# A helical minibinder against a Saccharibacillus small heat shock protein

The target is a molecular chaperone, a small heat shock protein from Saccharibacillus: MFQQGPFGRHAEEIFDQMAKAFGGTFGEDFADKFRERALSFRTDIYEQDGRYYLEAELPGFDKEDIDIDYTASYLTIRAVRRDGKPQDDTRRIILSERRYGEFVRRFYLEDADREGIRALLKDGVLKLDIPKKDSPGSKRILIESEE

The starting design is a minibinder of 76 residues: SKSPEELAKEAEKIMEETEKAAAKREEPIEAKQMVYAMVDMGRWFLRKYMKMPNVKGMLKELIRILKQLRDLAQAN

Predicted complex (target, then binder):
């Protein structure tokens, strides 16, 4: 997976060891599913000009199905896929591989400004624009009007 | 010997130490994100599988792997 430094190669070796260890207990298909769970929705993250940018593939989700939080330097993206069984289910299921329930990814991102995070869901891709606290515009003070 | 709950607490401590150590490293973000992904998988295991029969053996194996990850993150 990573071809870059010894740290990245060693991390990948430990990852394979982890997947194999659980697969050894629960069967080899479990190791593959364990990897799929860990990377359940594919995500790219990059940093540019004092901001993080994230793109997560979340096809078939509405914005109401997605929750985004940033706490203790962790960005958490939670997406829920509900089982939408038809009212009159006369289907003969031939293959059922879609996963339902909660899909969660957590990413460690130092110094993000929670108040400045912007999110857009379009064409099945969640895009986040995440300013860092030391960037221009990260010093805003939000005054709440309720209560 | 340790209970599953005690083993789970030990795993949480190692995961926290690993995250803190990895954060301080000057490594490509992709490599650091692999470490954080493994920690997150450990937390997911603790949340979802603590009630499985024979979970104690899997907790010991998780801890063994997490210690290797912590050692990698702390190596300098």
């Amino acid at each position: 997976m990573f071809q870059q430094g010894p740290f990245g190669r060693h991390a990948e070796e430990i990852f394979d060891q982890m997947a194999k260890a659980f697969g050894g207990t629960f069967g080899e298909d479990f190791a593959d599913k364990f990897r799929e769970r860990a990377l359940s929705f594919r995500t790219d993250i990059y940093e540019q000009d004092g901001r993080y940018y994230l793109e997560a593939e979340l096809p078939g989700f509405d914005k109401e199905d997605i929750d985004i939080d940033y706490t203790a330097s962790y960005l958490t993206i939670r997406a829920v896929r509900r089982d939408g069984k038809p009212q009159d289910d006369t289907r003969r299921i031939i293959l059922s591989e879609r996963r339902y329930g909660e899909f969660v990814r957590r990413f460690y991102l130092e110094d993000a400004d929670r108040e400045g995070i912007r999110a857009l869901l379009k064409d099945g891709v969640l895009k986040l624009d995440i300013p860092k606290k030391d960037s221009p515009g990260s010093k805003r003070i939000l005054i709440e009007s309720e209560e | 010997s340790k209970s599953p709950e005690e083993l789970a607490k030990e795993a949480e401590k190692i995961m926290e130490e690993t995250e803190k150590a990895a954060a301080k490293r000057e490594e490509p973000i992709e490599a650091k994100q692999m470490v954080y992904a493994m920690v997150d998988m450990g937390r997911w295991f603790l949340r979802k599988y603590m009630k499985m029969p024979n979970v104690k053996g899997m907790l010991k194996e998780l801890i063994r792997i997490l210690k290797q990850l912590r050692d990698l993150a702390q190596a300098n």

Every structure here, and every verdict on whether a swap helps, hurts or leaves binding alone, comes from computation rather than measurement.

The binder has three helices. Helices 2 and 3 lie against a largely hydrophobic, helical stretch of the target that includes Phe7, Ile14, Phe15, Met18, Phe22, Phe26, Phe30 and Phe34. Helix 1 reaches target Tyr74 and Tyr108, while binder Arg43 and Arg47 sit near like charges, target Arg106 and Arg37. Each mutant is made from, and compared with, the parent sequence, meaning the best design so far.

## 1. Met58 to Leu

Binder Met58, in helix 3, rests against target Phe22, Thr25 and Phe26. With Leu there, predicted binding is about the same, and the parent sequence stays. Leu keeps target Thr25 and Phe26 and trades Phe22 for Phe30, so one aromatic contact may compensate for the other.

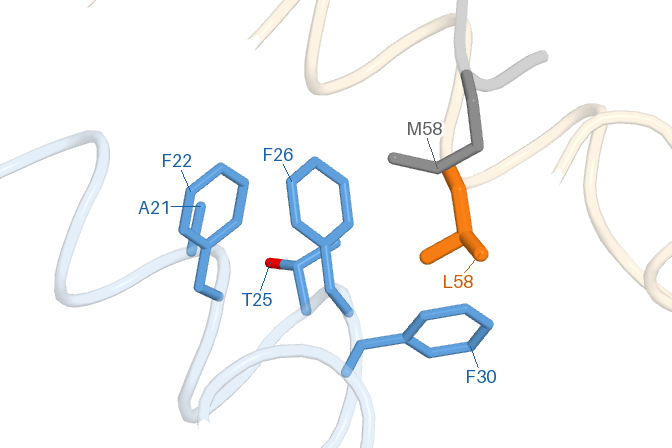
Binder Met58 (gray) to Leu (orange), with target residues including Phe22, Thr25, Phe26 and Phe30 in blue. Here and below, any dashes link polar atoms that lie close in one sampled model; the text goes by what most predictions agree on, which may be fewer bonds.

## 2. Leu72 to Trp

Near the end of helix 3, binder Leu72 nestles among target Phe7, His10, Ala11 and Ile14. The swap to Trp is predicted to destabilize the complex and is dropped. The mutant cannot be placed reliably, but an indole is plausibly too large for this niche.

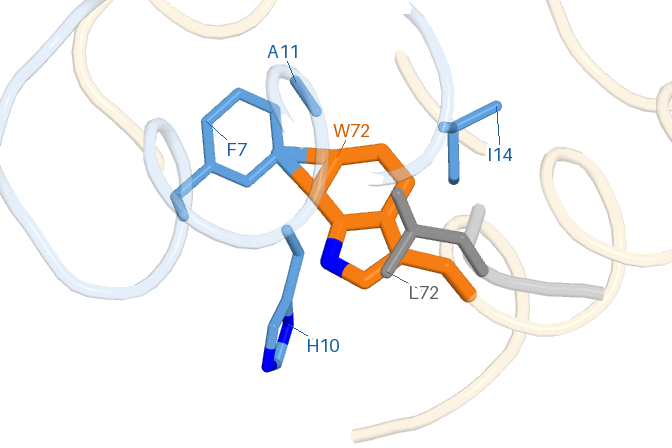
Binder Leu72 to Trp, beside target Phe7, His10, Ala11 and Ile14.

## 3. Glu30 to Leu, Met34 to Ser, Leu72 to Lys

In binder helix 2, Glu30 touches target Phe2 and Met34 covers target Ala11 and Phe15; binder Leu72 fills the niche just described. The result is a large predicted loss, with no dependable binding geometry. Making two hydrophobic contact residues polar is a likely cause, though the three swaps cannot be separated.

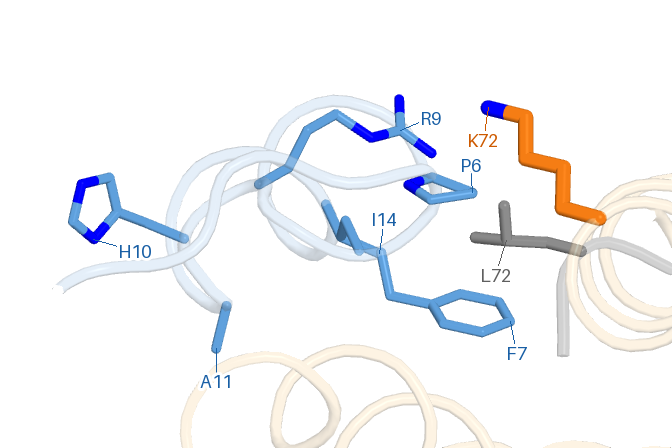
Binder Leu72 to Lys, with target residues including Phe7, Arg9, His10 and Ile14.

## 4. Glu27 to Lys, Gln33 to His, Leu72 to Phe

Binder Glu27, in the loop before helix 2, shares target Phe7 with binder Leu72, while Gln33 in helix 2 has no consistent partner. The modelled interaction gets weaker, and the new contacts are uncertain. Either the charge reversal or the rigid ring at position 72 could disturb the fit around target Phe7.

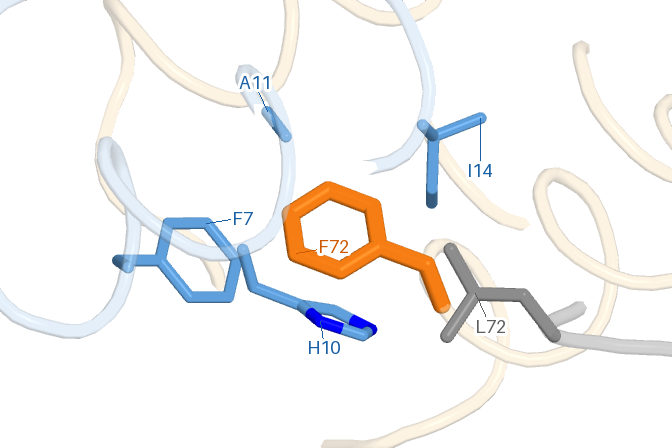
Binder Leu72 to Phe, among target Phe7, His10, Ala11 and Ile14.

## 5. Leu69 to Ile

Binder Leu69, in helix 3, leans on target Ile14. Its isomer leaves the modelled interaction essentially unchanged and is not adopted. Ile reaches the same target residue, suggesting that this contact tolerates either branching pattern.

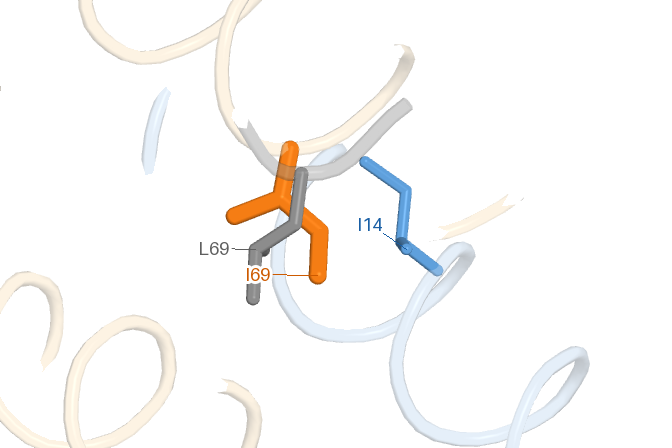
Binder Leu69 to Ile, next to target Ile14.

## 6. Glu27 to Asp, Pro28 to Ile, Asp40 to Pro

In the binder loop, Glu27 touches target Phe7 and Pro28 has no regular contact; Asp40, in helix 2, lies against target Arg106. Together the swaps give a predicted loss and no trustworthy placement. Proline lacks the backbone NH that a helix needs, making position 40 a reasonable but unproven suspect.

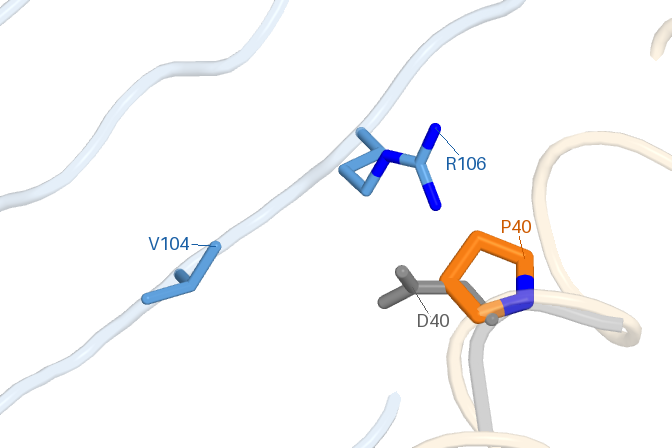
Binder Asp40 to Pro, overlaid on the parent's pose near target Val104 and Arg106.

## 7. Pro28 to Asn, Arg43 to Leu, Ala73 to Pro

Binder Pro28 has no steady partner, Arg43 in helix 2 sits near target Arg106, and Ala73 in helix 3 grazes target Phe7. This mutant is predicted to destabilize the complex severely, and its position is unresolved. Any relief of charge repulsion may be outweighed by a looser loop or by a helical proline right beside binder Leu72.

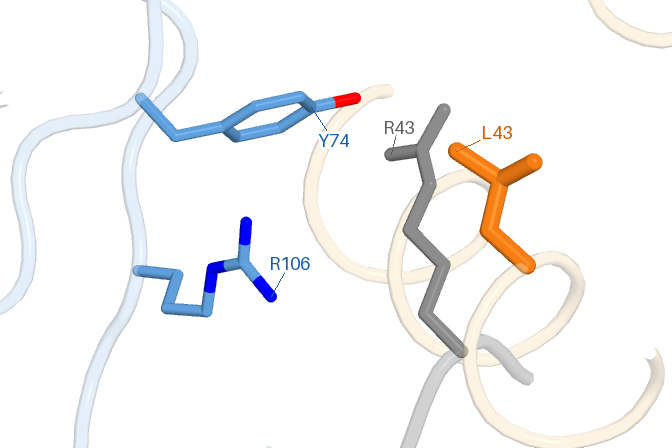
Binder Arg43 to Leu, with target Tyr74 and Arg106.

## 8. Ala23 to Thr, Met38 to Tyr, Arg43 to Ile

Binder Ala23, in helix 1, touches target Tyr108. In helix 2, Met38 spans target Ala11, Ile14, Phe15 and Met18, and binder Arg43 neighbours target Arg106. Predicted binding weakens, and no clear arrangement emerges. Tyr may crowd a site that flexible Met can adapt to, although the two β-branched replacements could also strain their helices.

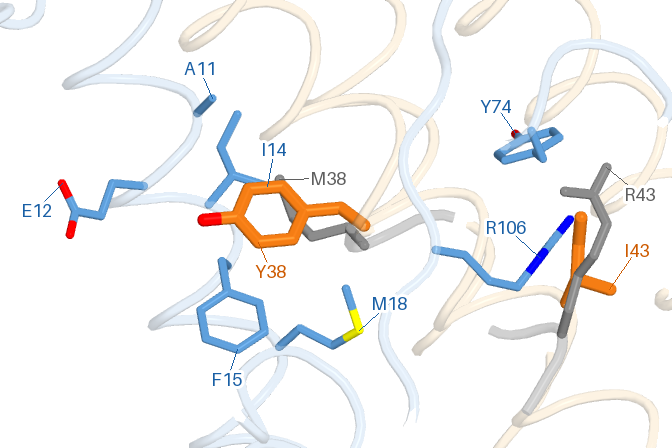
Binder Met38 to Tyr and Arg43 to Ile, with target residues including Ile14, Phe15, Met18 and Arg106.

## 9. Gln68 to Ser

Binder Gln68, in helix 3, hydrogen-bonds to target Gln17. Ser brings no appreciable predicted gain or loss, so Gln stays. The shorter side chain gives up that bond and touches target Ile14, which suggests the bond is dispensable.

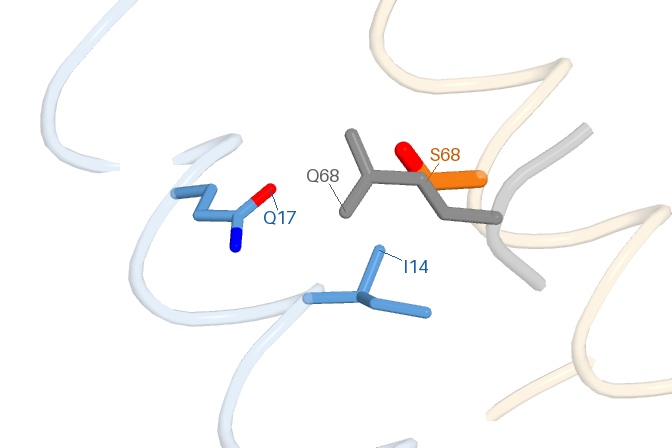
Binder Gln68 to Ser, near target Ile14 and Gln17.

## 10. Glu19 to Ile, Gln33 to His, Met38 to Lys

Binder Glu19, in helix 1, lies against target Tyr74 and hydrogen-bonds to it. Binder Gln33 has no lasting contact, and Met38 occupies the patch around target Phe15. The modelled interaction gets much weaker, leaving no reliable contacts to inspect. Burying a lysine charge in that hydrophobic patch would be costly, but the other swaps may contribute.

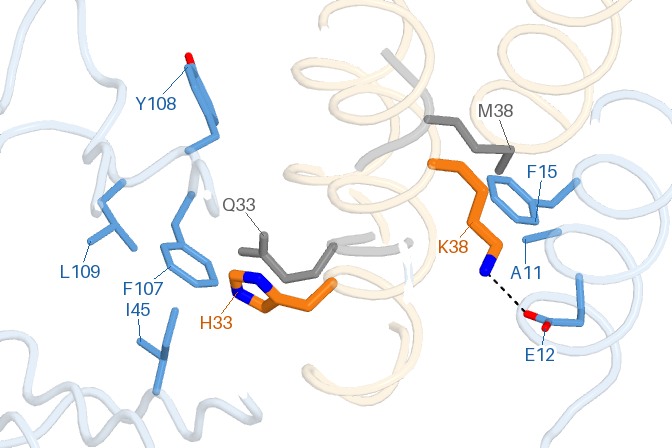
Binder Met38 to Lys and Gln33 to His, with target residues including Ala11, Glu12, Phe15 and Tyr108.

## 11. Glu27 to Tyr

Here binder Glu27, the loop residue against target Phe7, changes alone. The swap is a predicted loss. Tyr lies on target Glu47 instead, and binder Met38 loses target Met18, so the loop change seems to disturb packing farther along the interface.

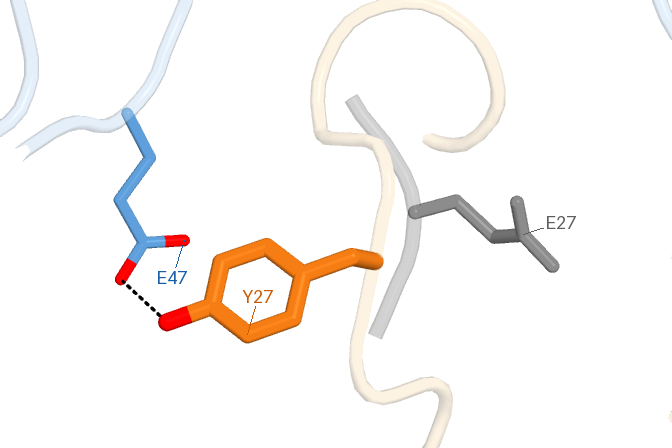
Binder Glu27 to Tyr near target Glu47, with the parent overlaid on the mutant's pose.

## 12. Ala73 to Lys

Binder Ala73 only brushes target Phe7. Lys is predicted to destabilize the complex, so the parent sequence remains the starting design. The new side chain makes the same glancing contact, which leaves the loss unexplained.

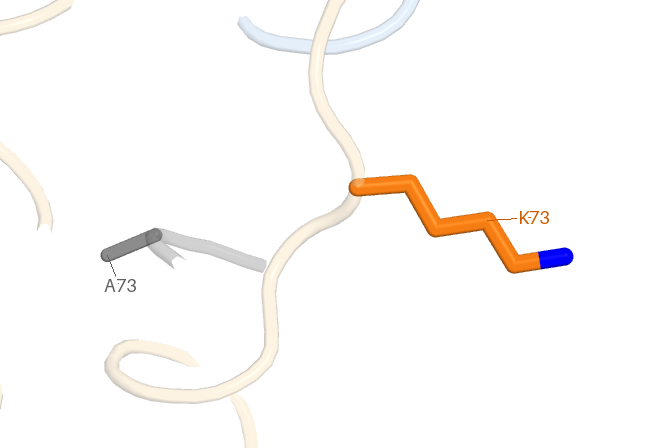
Binder Ala73 to Lys, with the parent overlaid on the mutant's pose and no target residue close enough to draw.

## 13. Phe45 to Ile

Binder Phe45, in helix 2, meets target Phe22. With Ile the modelled interaction gets stronger, and this mutant becomes the parent sequence. Ile reaches both Phe22 and Phe26 of the target, and the binder shifts. Binder Ile29 gains target Val104, binder Met34 gains target Phe34, and binder Gln33 hydrogen-bonds to target Ser40. Meanwhile, packing is lost between binder Glu19 and target Tyr74, and between binder Met58 and target Phe26. A compact aliphatic side chain probably lets helix 2 settle better among the target's rings.

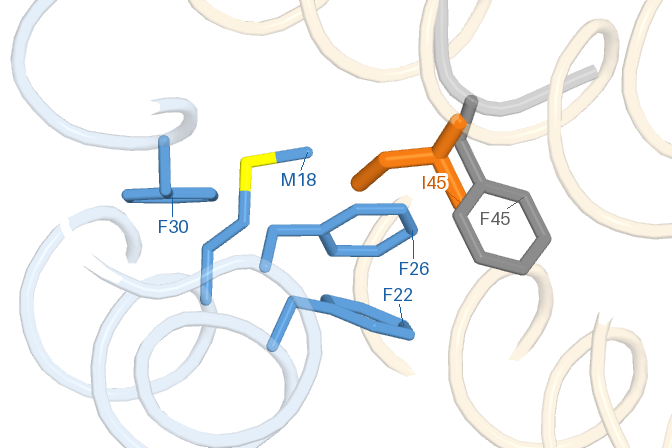
Binder Phe45 to Ile among target Met18, Phe22, Phe26 and Phe30, with the earlier binder overlaid on the new pose.

## 14. Met38 to Thr

Binder Met38 still spans target Ala11, Ile14, Phe15 and Met18. Thr gives a predicted gain and is carried forward. It keeps only target Phe15 and Met18, but the binder moves again, bringing its Met41 onto target Phe15, Ala19 and Ala31. The contacts just gained by binder Ile29, Gln33 and Met34 lapse. A shorter side chain apparently makes room for Met41, one turn along the helix, to pack more fully.

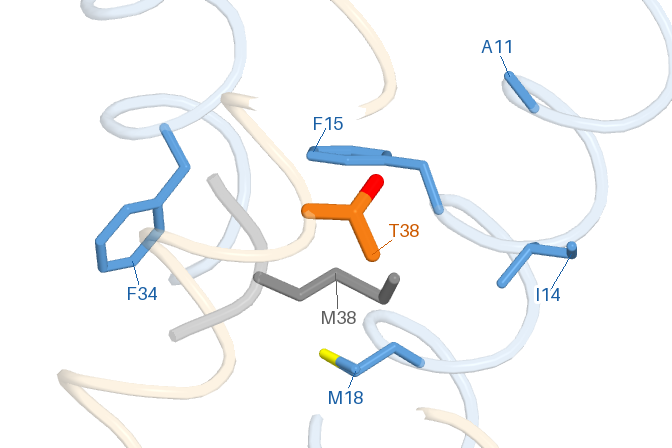
Binder Met38 to Thr, with target Ala11, Ile14, Phe15, Met18 and Phe34.

## 15. Glu30 to Tyr

In the current parent sequence, binder Glu30 has no stable contact with the target. Predicted binding holds about level with Tyr, and the swap is not kept. Tyr touches target Gln4, Leu39 and Arg99 and hydrogen-bonds to target Glu12. These added contacts may only repay the cost of taking polar groups out of water.

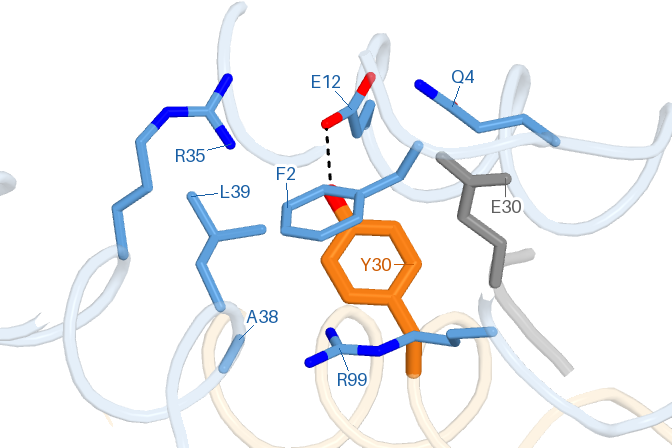
Binder Glu30 to Tyr, with target residues including Gln4, Glu12, Leu39 and Arg99.

## 16. Ala23 to Glu, Ile29 to Glu, Tyr49 to Leu

Binder Ala23 now has no regular partner. At opposite ends of helix 2, Ile29 touches target Phe107 and Tyr49 meets target Phe22 and Phe26. The combination is predicted to stabilize the complex, and all three swaps are kept. Binder Glu23 stays free, Glu29 skims target Arg106, and binder Leu49 retains target Phe26. Leu may suit the aromatic cluster, and the glutamates may suit exposed positions, but no swap can be credited individually.

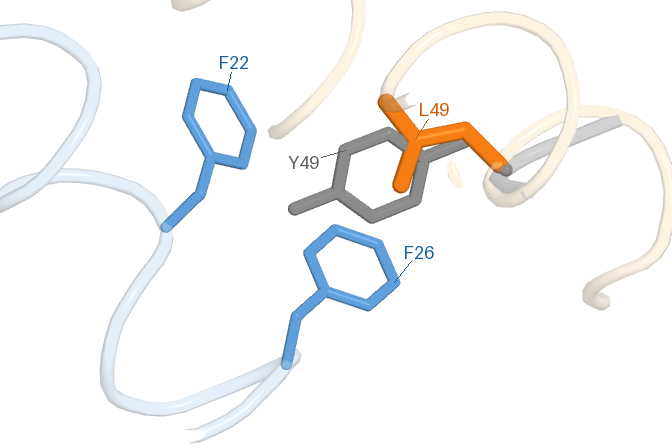
Binder Tyr49 to Leu beside target Phe22 and Phe26, with the earlier binder overlaid on the new pose.

## What this target wants from a binder

The best design is mutant 16, which carries Glu23, Glu29, Thr38, Ile45 and Leu49 and shows a large predicted gain over the start, with a confidently modelled interface: SKSPEELAKEAEKIMEETEKAAEKREEPEEAKQMVYATVDMGRWILRKLMKMPNVKGMLKELIRILKQLRDLAQAN

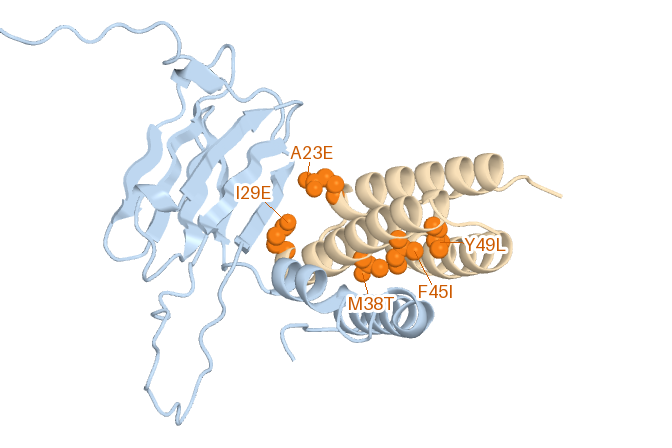
The whole final complex, with the target pale blue, the binder pale orange and side chains that differ from the start as orange spheres.

The predictions favor a continuous hydrophobic face on helices 2 and 3, laid along the target's phenylalanine-rich helices. At one end, binder Arg25, Glu27, Ala31, Val35 and Leu72 surround target Phe7. In the middle, binder Met34, Thr38 and Met41 cover target Phe15, while binder Leu62, Ile65 and Leu66 gather on target Met18. At the other end, binder Trp44, Ile45 and Leu49 engage the cluster around target Phe26. Binder Asp40 adds a salt bridge to target Arg37.

Fit seems to count for more than bulk. On the binder, the models prefer small Thr at 38 and aliphatic Ile at 45, and favor keeping Leu72, Glu27 and Ala73. In the starting design they also accept Leu at 58, Ser at 68 and Ile at 69. They argue against Trp at 72, Tyr at 27 and Lys at 73. Less certainly, since these came only in combinations, they disfavor prolines within helices, Tyr or Lys at 38, and polar replacements for Met34 and Leu72.